# A nanobody against Pseudomonas membrane-associated Zn-dependent protease 1

Target sequence: MQSWAAGELHLNFHMGGSTNGSGFVGGTLINTGDEPVAHSYLVVTLLDAQCRPLRSVMESFDSIAAGQERSFRIAVGSDLKRYRLLSIKGFDAEGFELVAVDDSEAILKAREAEERAYCAQGKRSAAS

Starting nanobody, numbered sequentially rather than by an antibody scheme: EVQLVESGGGLVQAGGSLRLSCVASGISIEYHRLAWYRQPPGNERDWVATIGLITTNYADSVKGRFTVSRDNAKNTLYLQMNSLEPEDTATYYCWDEFYRIWGQGTLVTVSS

Structure prediction before any mutation:
């Protein structure tokens, strides 16, 4: 059986952080495939303390060779409250879309109920 | 009351090992992304390691020497630090991304 040689983009982890009052979303992309990911991008949606969407920010990346990592830090200006990954995309040298996966998906799904409760509590506090 | 409390810091000679603990109370950490940061004297707080459910990630400066782990039954995050170098001297902080809270820190001093 012949397999297809291709890049495969994994967002190994991502996490919000803060340094000197400036927020960012940081993480690591990994190409687990056998060919380069010629270019790629991430889009995150920034949320306020009540989990309401504020705006989206995009970070793009040049080529990530097979088996290589790329750390990133997306500056978001002010103190980051919450965020959500909106999109992760990778493309080969010919412009075809490659498999792109958020490896945090399982943990984010597992905490959904807790996050819904947190966001509901925040909205009630803001309304009063 | 929600808090994180680090412990296990101290003075150790270069090449030595330490294990830091971060005990959470008032919250469950089971499905939270957690991290260790450190602040060297006179410097900014730097990222060290992150753990999700089981996936771990490390700053280049500590890869192969430090291991982050968790024990959800004890509501505790760990950092095993091996082959310590003087450059590892810092106050180490745990961080819970979900609530965006820090612990108070524990000082690690590595002598040459």

All structures and changes in binding described here came from computation, not measurement.

## CDR3 and the edge of CDR2

In round 1, the Y99T/R100N form of the binder was predicted to grip the target far less tightly than its parent, the starting design. Y99 had hydrogen-bonded to the target's E114 and rested against Y118, while R100 had lain along the target's L80 and K81, bonding to the L80 backbone. With both side chains shortened, no reliable binding geometry emerged.

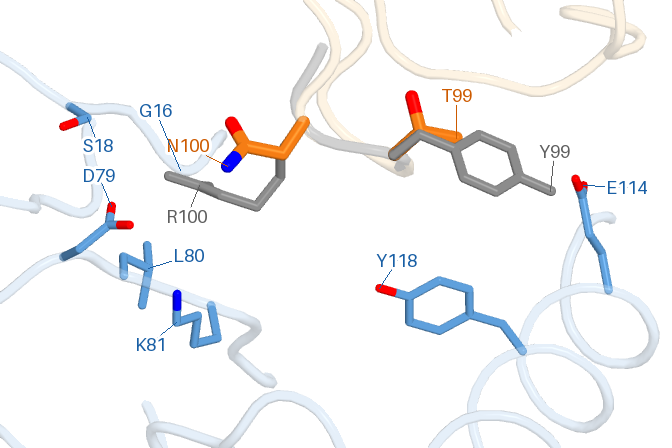
Y99T and R100N laid onto the parent's pose near target L80, K81, E114 and Y118, with old side chains gray, new ones orange and target residues blue. Dashes in these pictures mark polar contacts in a single prediction; the discussion ignores those that don't recur across predictions.

The T55Y/R100N variant of round 2 lost predicted affinity, and its placement was also uncertain. T55 in CDR2 had only grazed the target's N12. Both rounds shared R100N, suggesting that asparagine might be too short to reach the target backbone, though neither tested it alone.

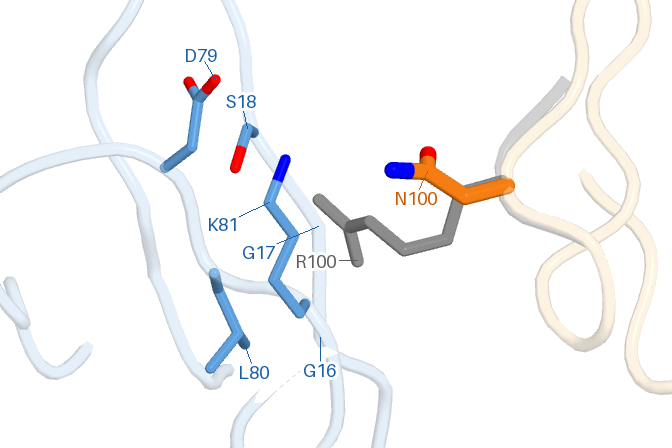
R100N near target D79, L80 and K81.

After T50I and T55Q in round 3, predicted affinity was about the same. I50 lay against the target's F13 and M15 as threonine had, and Q55 made a new hydrogen bond to its N12. Binder D46 gained a salt bridge to target R73, but binder E97 lost its bond to the target's G16 backbone. These changes may have offset each other, and the starting design remained the parent.

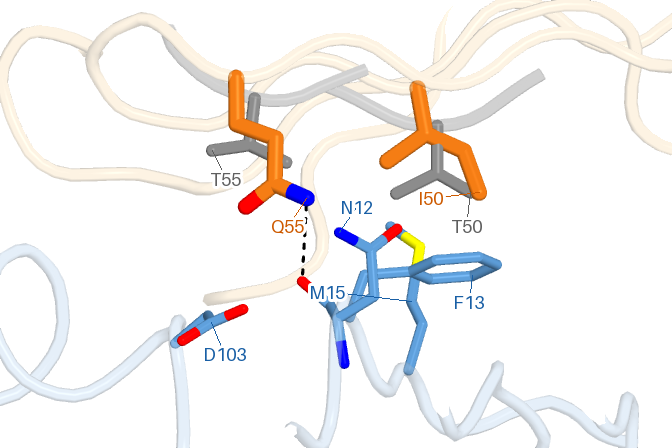
T50I and T55Q beside target N12, F13 and M15.

## CDR1 and CDR2, between helix and strands

Introducing Y31Q and T56M in round 4 was expected to weaken binding greatly. Y31 had leaned on A110 and R111 of the target's helix, whereas T56 had no lasting contact. The variant could not be placed with confidence; a polar amide may have been a poor substitute for the ring's nonpolar surface.

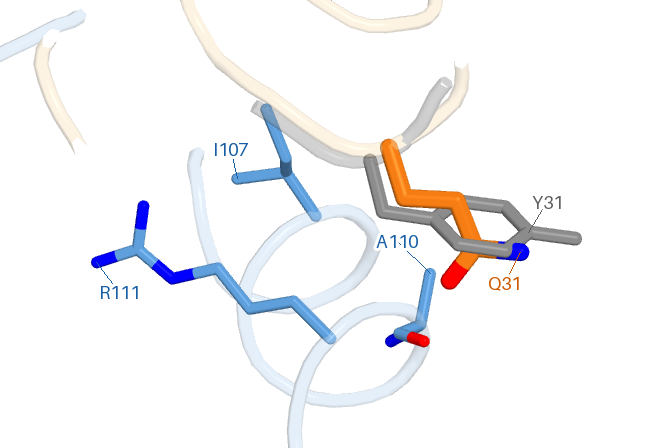
Y31Q by target I107, A110 and R111.

Round 5's variant, R33K/N57I, was predicted to be affinity-enhancing and became the parent. K33 kept arginine's hydrogen bonds to the target's H14 backbone and Y83, and its contact with M15. It gave up the H14 side chain and I107 but picked up F13. I57 traded asparagine's bond to target N12 for packing across both F13 and M15, a greasy patch that plausibly suited isoleucine. The binder's framework residues Y37 and D46 also gained bonds to the target backbone at S18 and N20. Neither replacement could be credited alone.

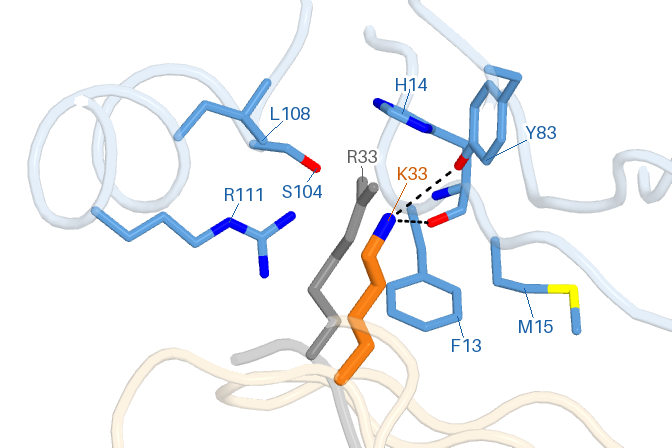
R33K among target F13, H14, M15 and Y83.

For Y31H/T55L in round 6, the computed call was that binding was sharply down. In this parent, Y31 touched the target's I107 and A110, and T55 its F13. No dependable pose remained. Histidine was another more polar residue at binder position 31, although the leucine could also have been responsible.

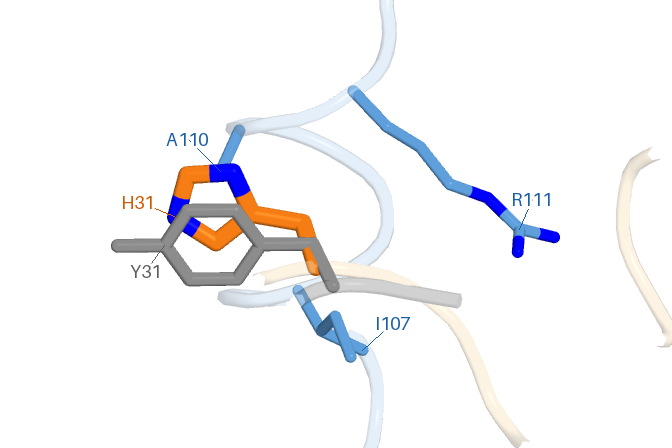
Y31H facing target I107, A110 and R111.

The Y31Q/T50R form in round 7 was modelled as holding the target much more loosely, with no settled arrangement. Besides removing the tyrosine from the target's helix again, it put a long, charged arginine where T50 had met the target's F13 and M15. That nonpolar patch probably had little to offer a charge.

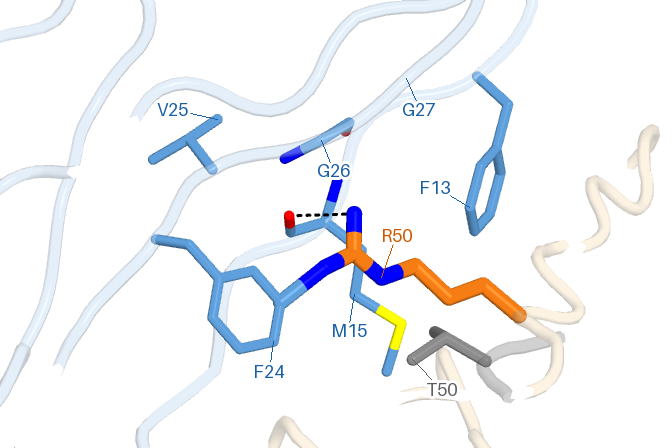
T50R near target F13, M15 and F24.

Round 8's G52S/I57V variant lost a great deal of predicted affinity and had no trustworthy pose. G52 had just brushed the target's F13, while I57 covered F13 and M15. Valine may have covered less of them, or serine may have disturbed a loop that relied on glycine's flexibility.

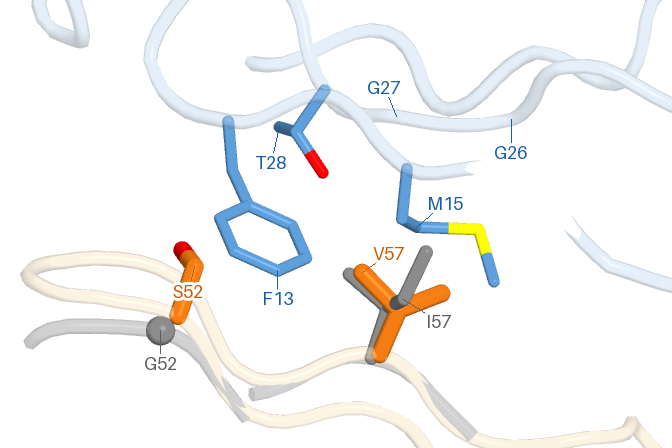
G52S and I57V superimposed on the parent's pose by target F13 and M15.

After I51L and Y99N in round 9, computed affinity was far lower. I51 had hardly met the target's F13, but Y99 had bonded to its E114 and packed against both E114 and Y118. The variant's position was unresolved, so lost helix contact could not be separated from a disturbance within CDR2.

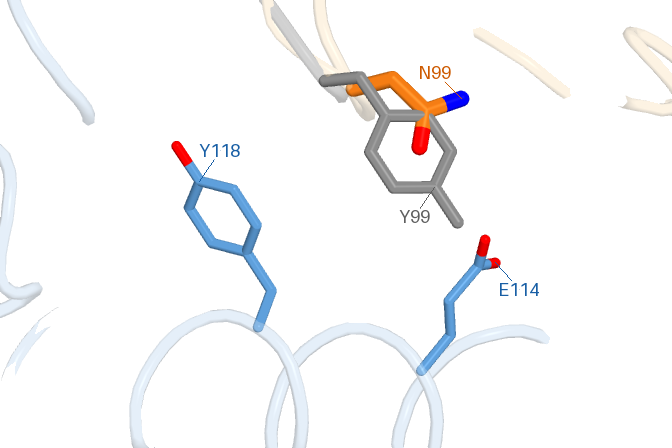
Y99N overlaid on the parent's pose beside target E114 and Y118.

Introducing L53T alone in round 10 was predicted to improve binding, and it was carried forward. Threonine touched the target's I107 just as leucine had, so the contacts did not explain the gain.

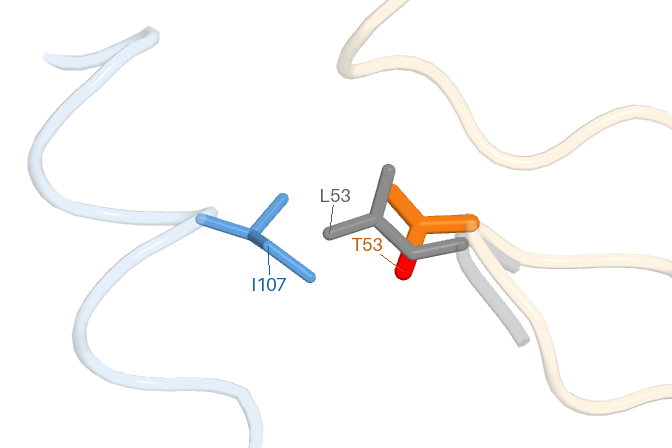
L53T next to target I107.

## The helix face and its surroundings

Round 11's variant, F98H, was predicted to be strongly affinity-lowering. F98 had nestled among the target's R111, E114, E115 and Y118, with its backbone bonded to R82. Histidine yielded no convincing pose. Although these neighbors were mostly charged, their side chains had nonpolar stems, which probably favored a hydrophobic partner.

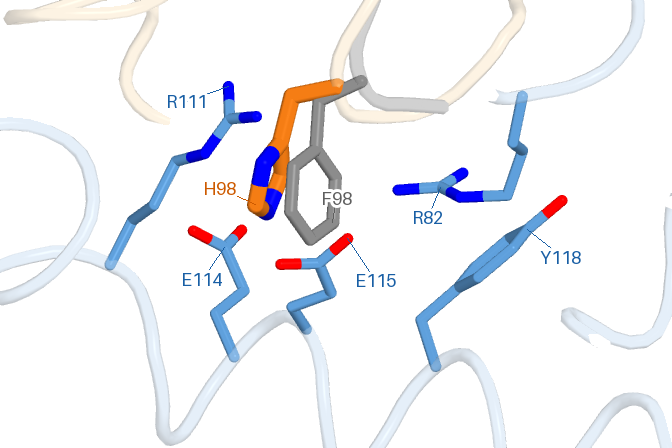
F98H set onto the parent's pose among target R82, R111, E114, E115 and Y118.

The computed call for K33H/Y99F in round 12 was that binding was far down, with the complex left ill-defined. Histidine may have lacked the reach for K33's bonds to the target's H14 backbone and Y83. Phenylalanine lacked the hydroxyl that Y99 had offered the target's E114, but the two effects were not separated.

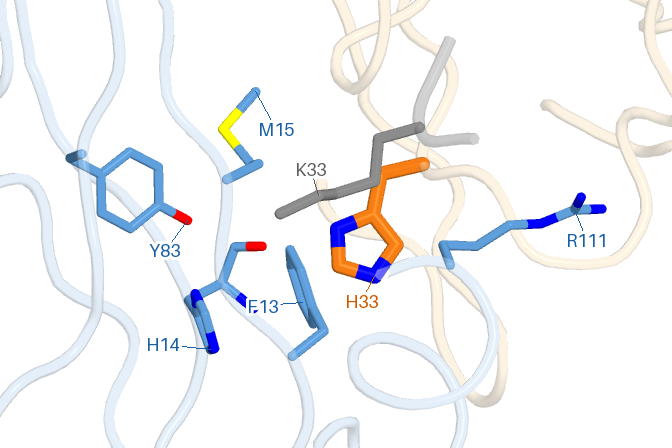
K33H near target F13, H14, M15 and Y83.

In round 13, the Y99T/R100Q form was predicted to grip the target more tightly and became the parent. T99 still touched the target's Y118 but gave up E114. Q100 lost arginine's salt bridge to target D79 and its bond to the L80 backbone, yet kept a bond to the K81 backbone and packed against R82. It also removed a positive charge from beside target K81, which may have helped. Y99T had fared badly in round 1, but with asparagine at binder position 100 and in a different parent. Its E114 bond was evidently dispensable in this setting.

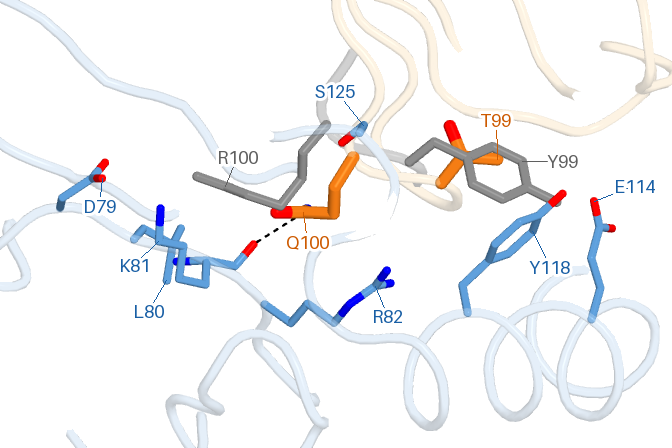
Y99T and R100Q near target D79, K81, R82, E114 and Y118.

The K33R/T99Y variant of round 14, which restored two starting residues, lost much of its predicted affinity. Y99 regained its bond to the target's E114, but R33 lacked lysine's contacts with target F13 and Y83 and brought a like charge near R111. The binder shifted, and its Y37 and D46 lost their bonds to the target's S18 and N20. Those bonds had arrived with lysine in round 5, hinting that it helped seat the framework.

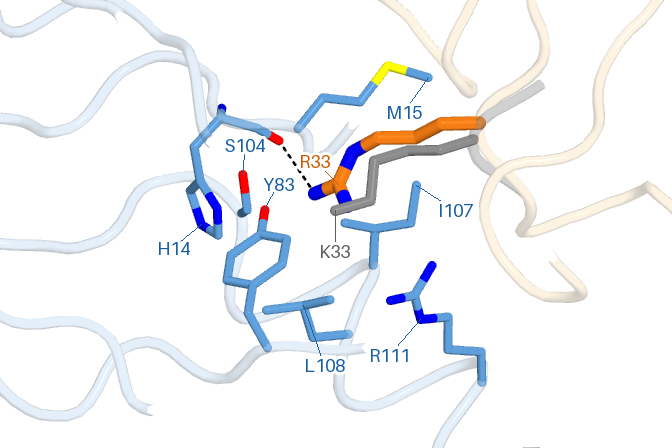
K33R near target H14, M15, Y83 and R111.

After I27H and Y58L in round 15, predicted affinity was essentially unchanged, and the parent was retained. Binder position 27 only skimmed the target's Y118 with either residue. L58 lost tyrosine's backbone bond to target R73, while binder F98 exchanged contact with target L108 for E114 and E115. Both replaced positions appeared peripheral.

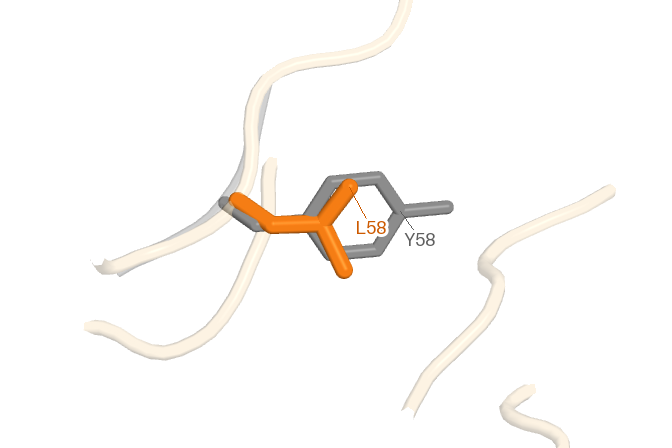
Y58L, with no target residue close enough to be drawn.

Introducing Y31L and F98L in round 16 was expected to improve binding, and both were kept. Y31 had by then touched only the target's R111, whereas L31 reached A110 too. F98 had met the target's L108 and R111; L98 lay against R111, E114, E115 and Y118 and preserved the backbone bond to R82. Binder E97 formed a salt bridge with target R111 but lost its bond to G16. The pair suggested that these sites needed nonpolar surface more than aromatic rings, though each leucine's share was unknown.

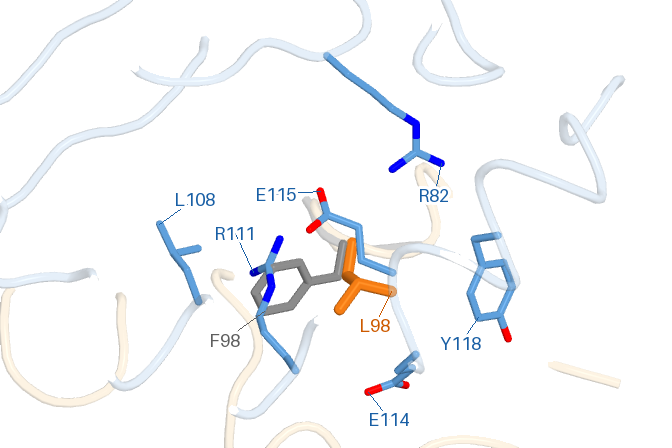
F98L among target R82, L108, R111, E114, E115 and Y118.

## What the target wanted from a binder

The best design came from round 16 and carried Y31L, R33K, L53T, N57I, F98L, Y99T and R100Q. It had a confidently modelled interface and was predicted to bind far better than the start.

Final sequence: EVQLVESGGGLVQAGGSLRLSCVASGISIELHKLAWYRQPPGNERDWVATIGTITTIYADSVKGRFTVSRDNAKNTLYLQMNSLEPEDTATYYCWDELTQIWGQGTLVTVSS

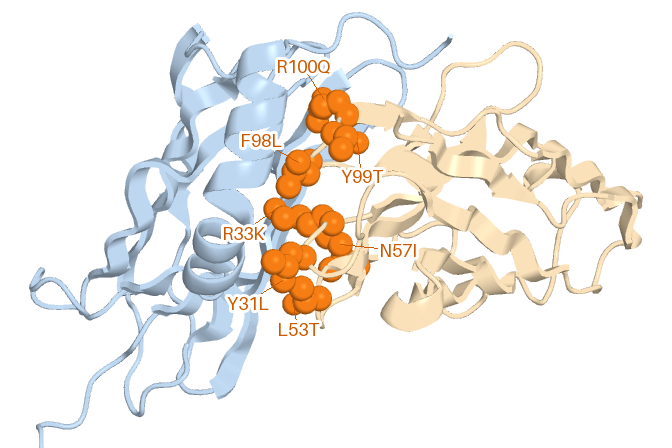
The final complex, with the target pale blue, the binder pale orange and side chains that differ from the start as orange spheres.

Against the target's helix, the predictions favored leucine at binder positions 31 and 98 and threonine at 53, with T99 touching target Y118. Binder H32 and E97 supplied polar partners for target E114 and R111, though neither was varied.

Along the target's strands, they favored I57 and an uncharged threonine or isoleucine at binder position 50 over F13 and M15, with K33 bonding to the target's H14 backbone and Y83. Framework residues Y37, D46 and W47 held the target's stretch from S18 to N20. Beside target K81, neutral Q100 was favored together with T99.

The clearest thing to avoid was histidine at binder position 98, the only unfavorable replacement tested alone. Paired replacements also cast doubt on glutamine or histidine at 31, histidine or a return to arginine at 33, arginine at 50 and asparagine at 100. Restoring a hydrogen bond did not guarantee better predicted binding, so each side chain had to be judged together with the seating of the whole binder.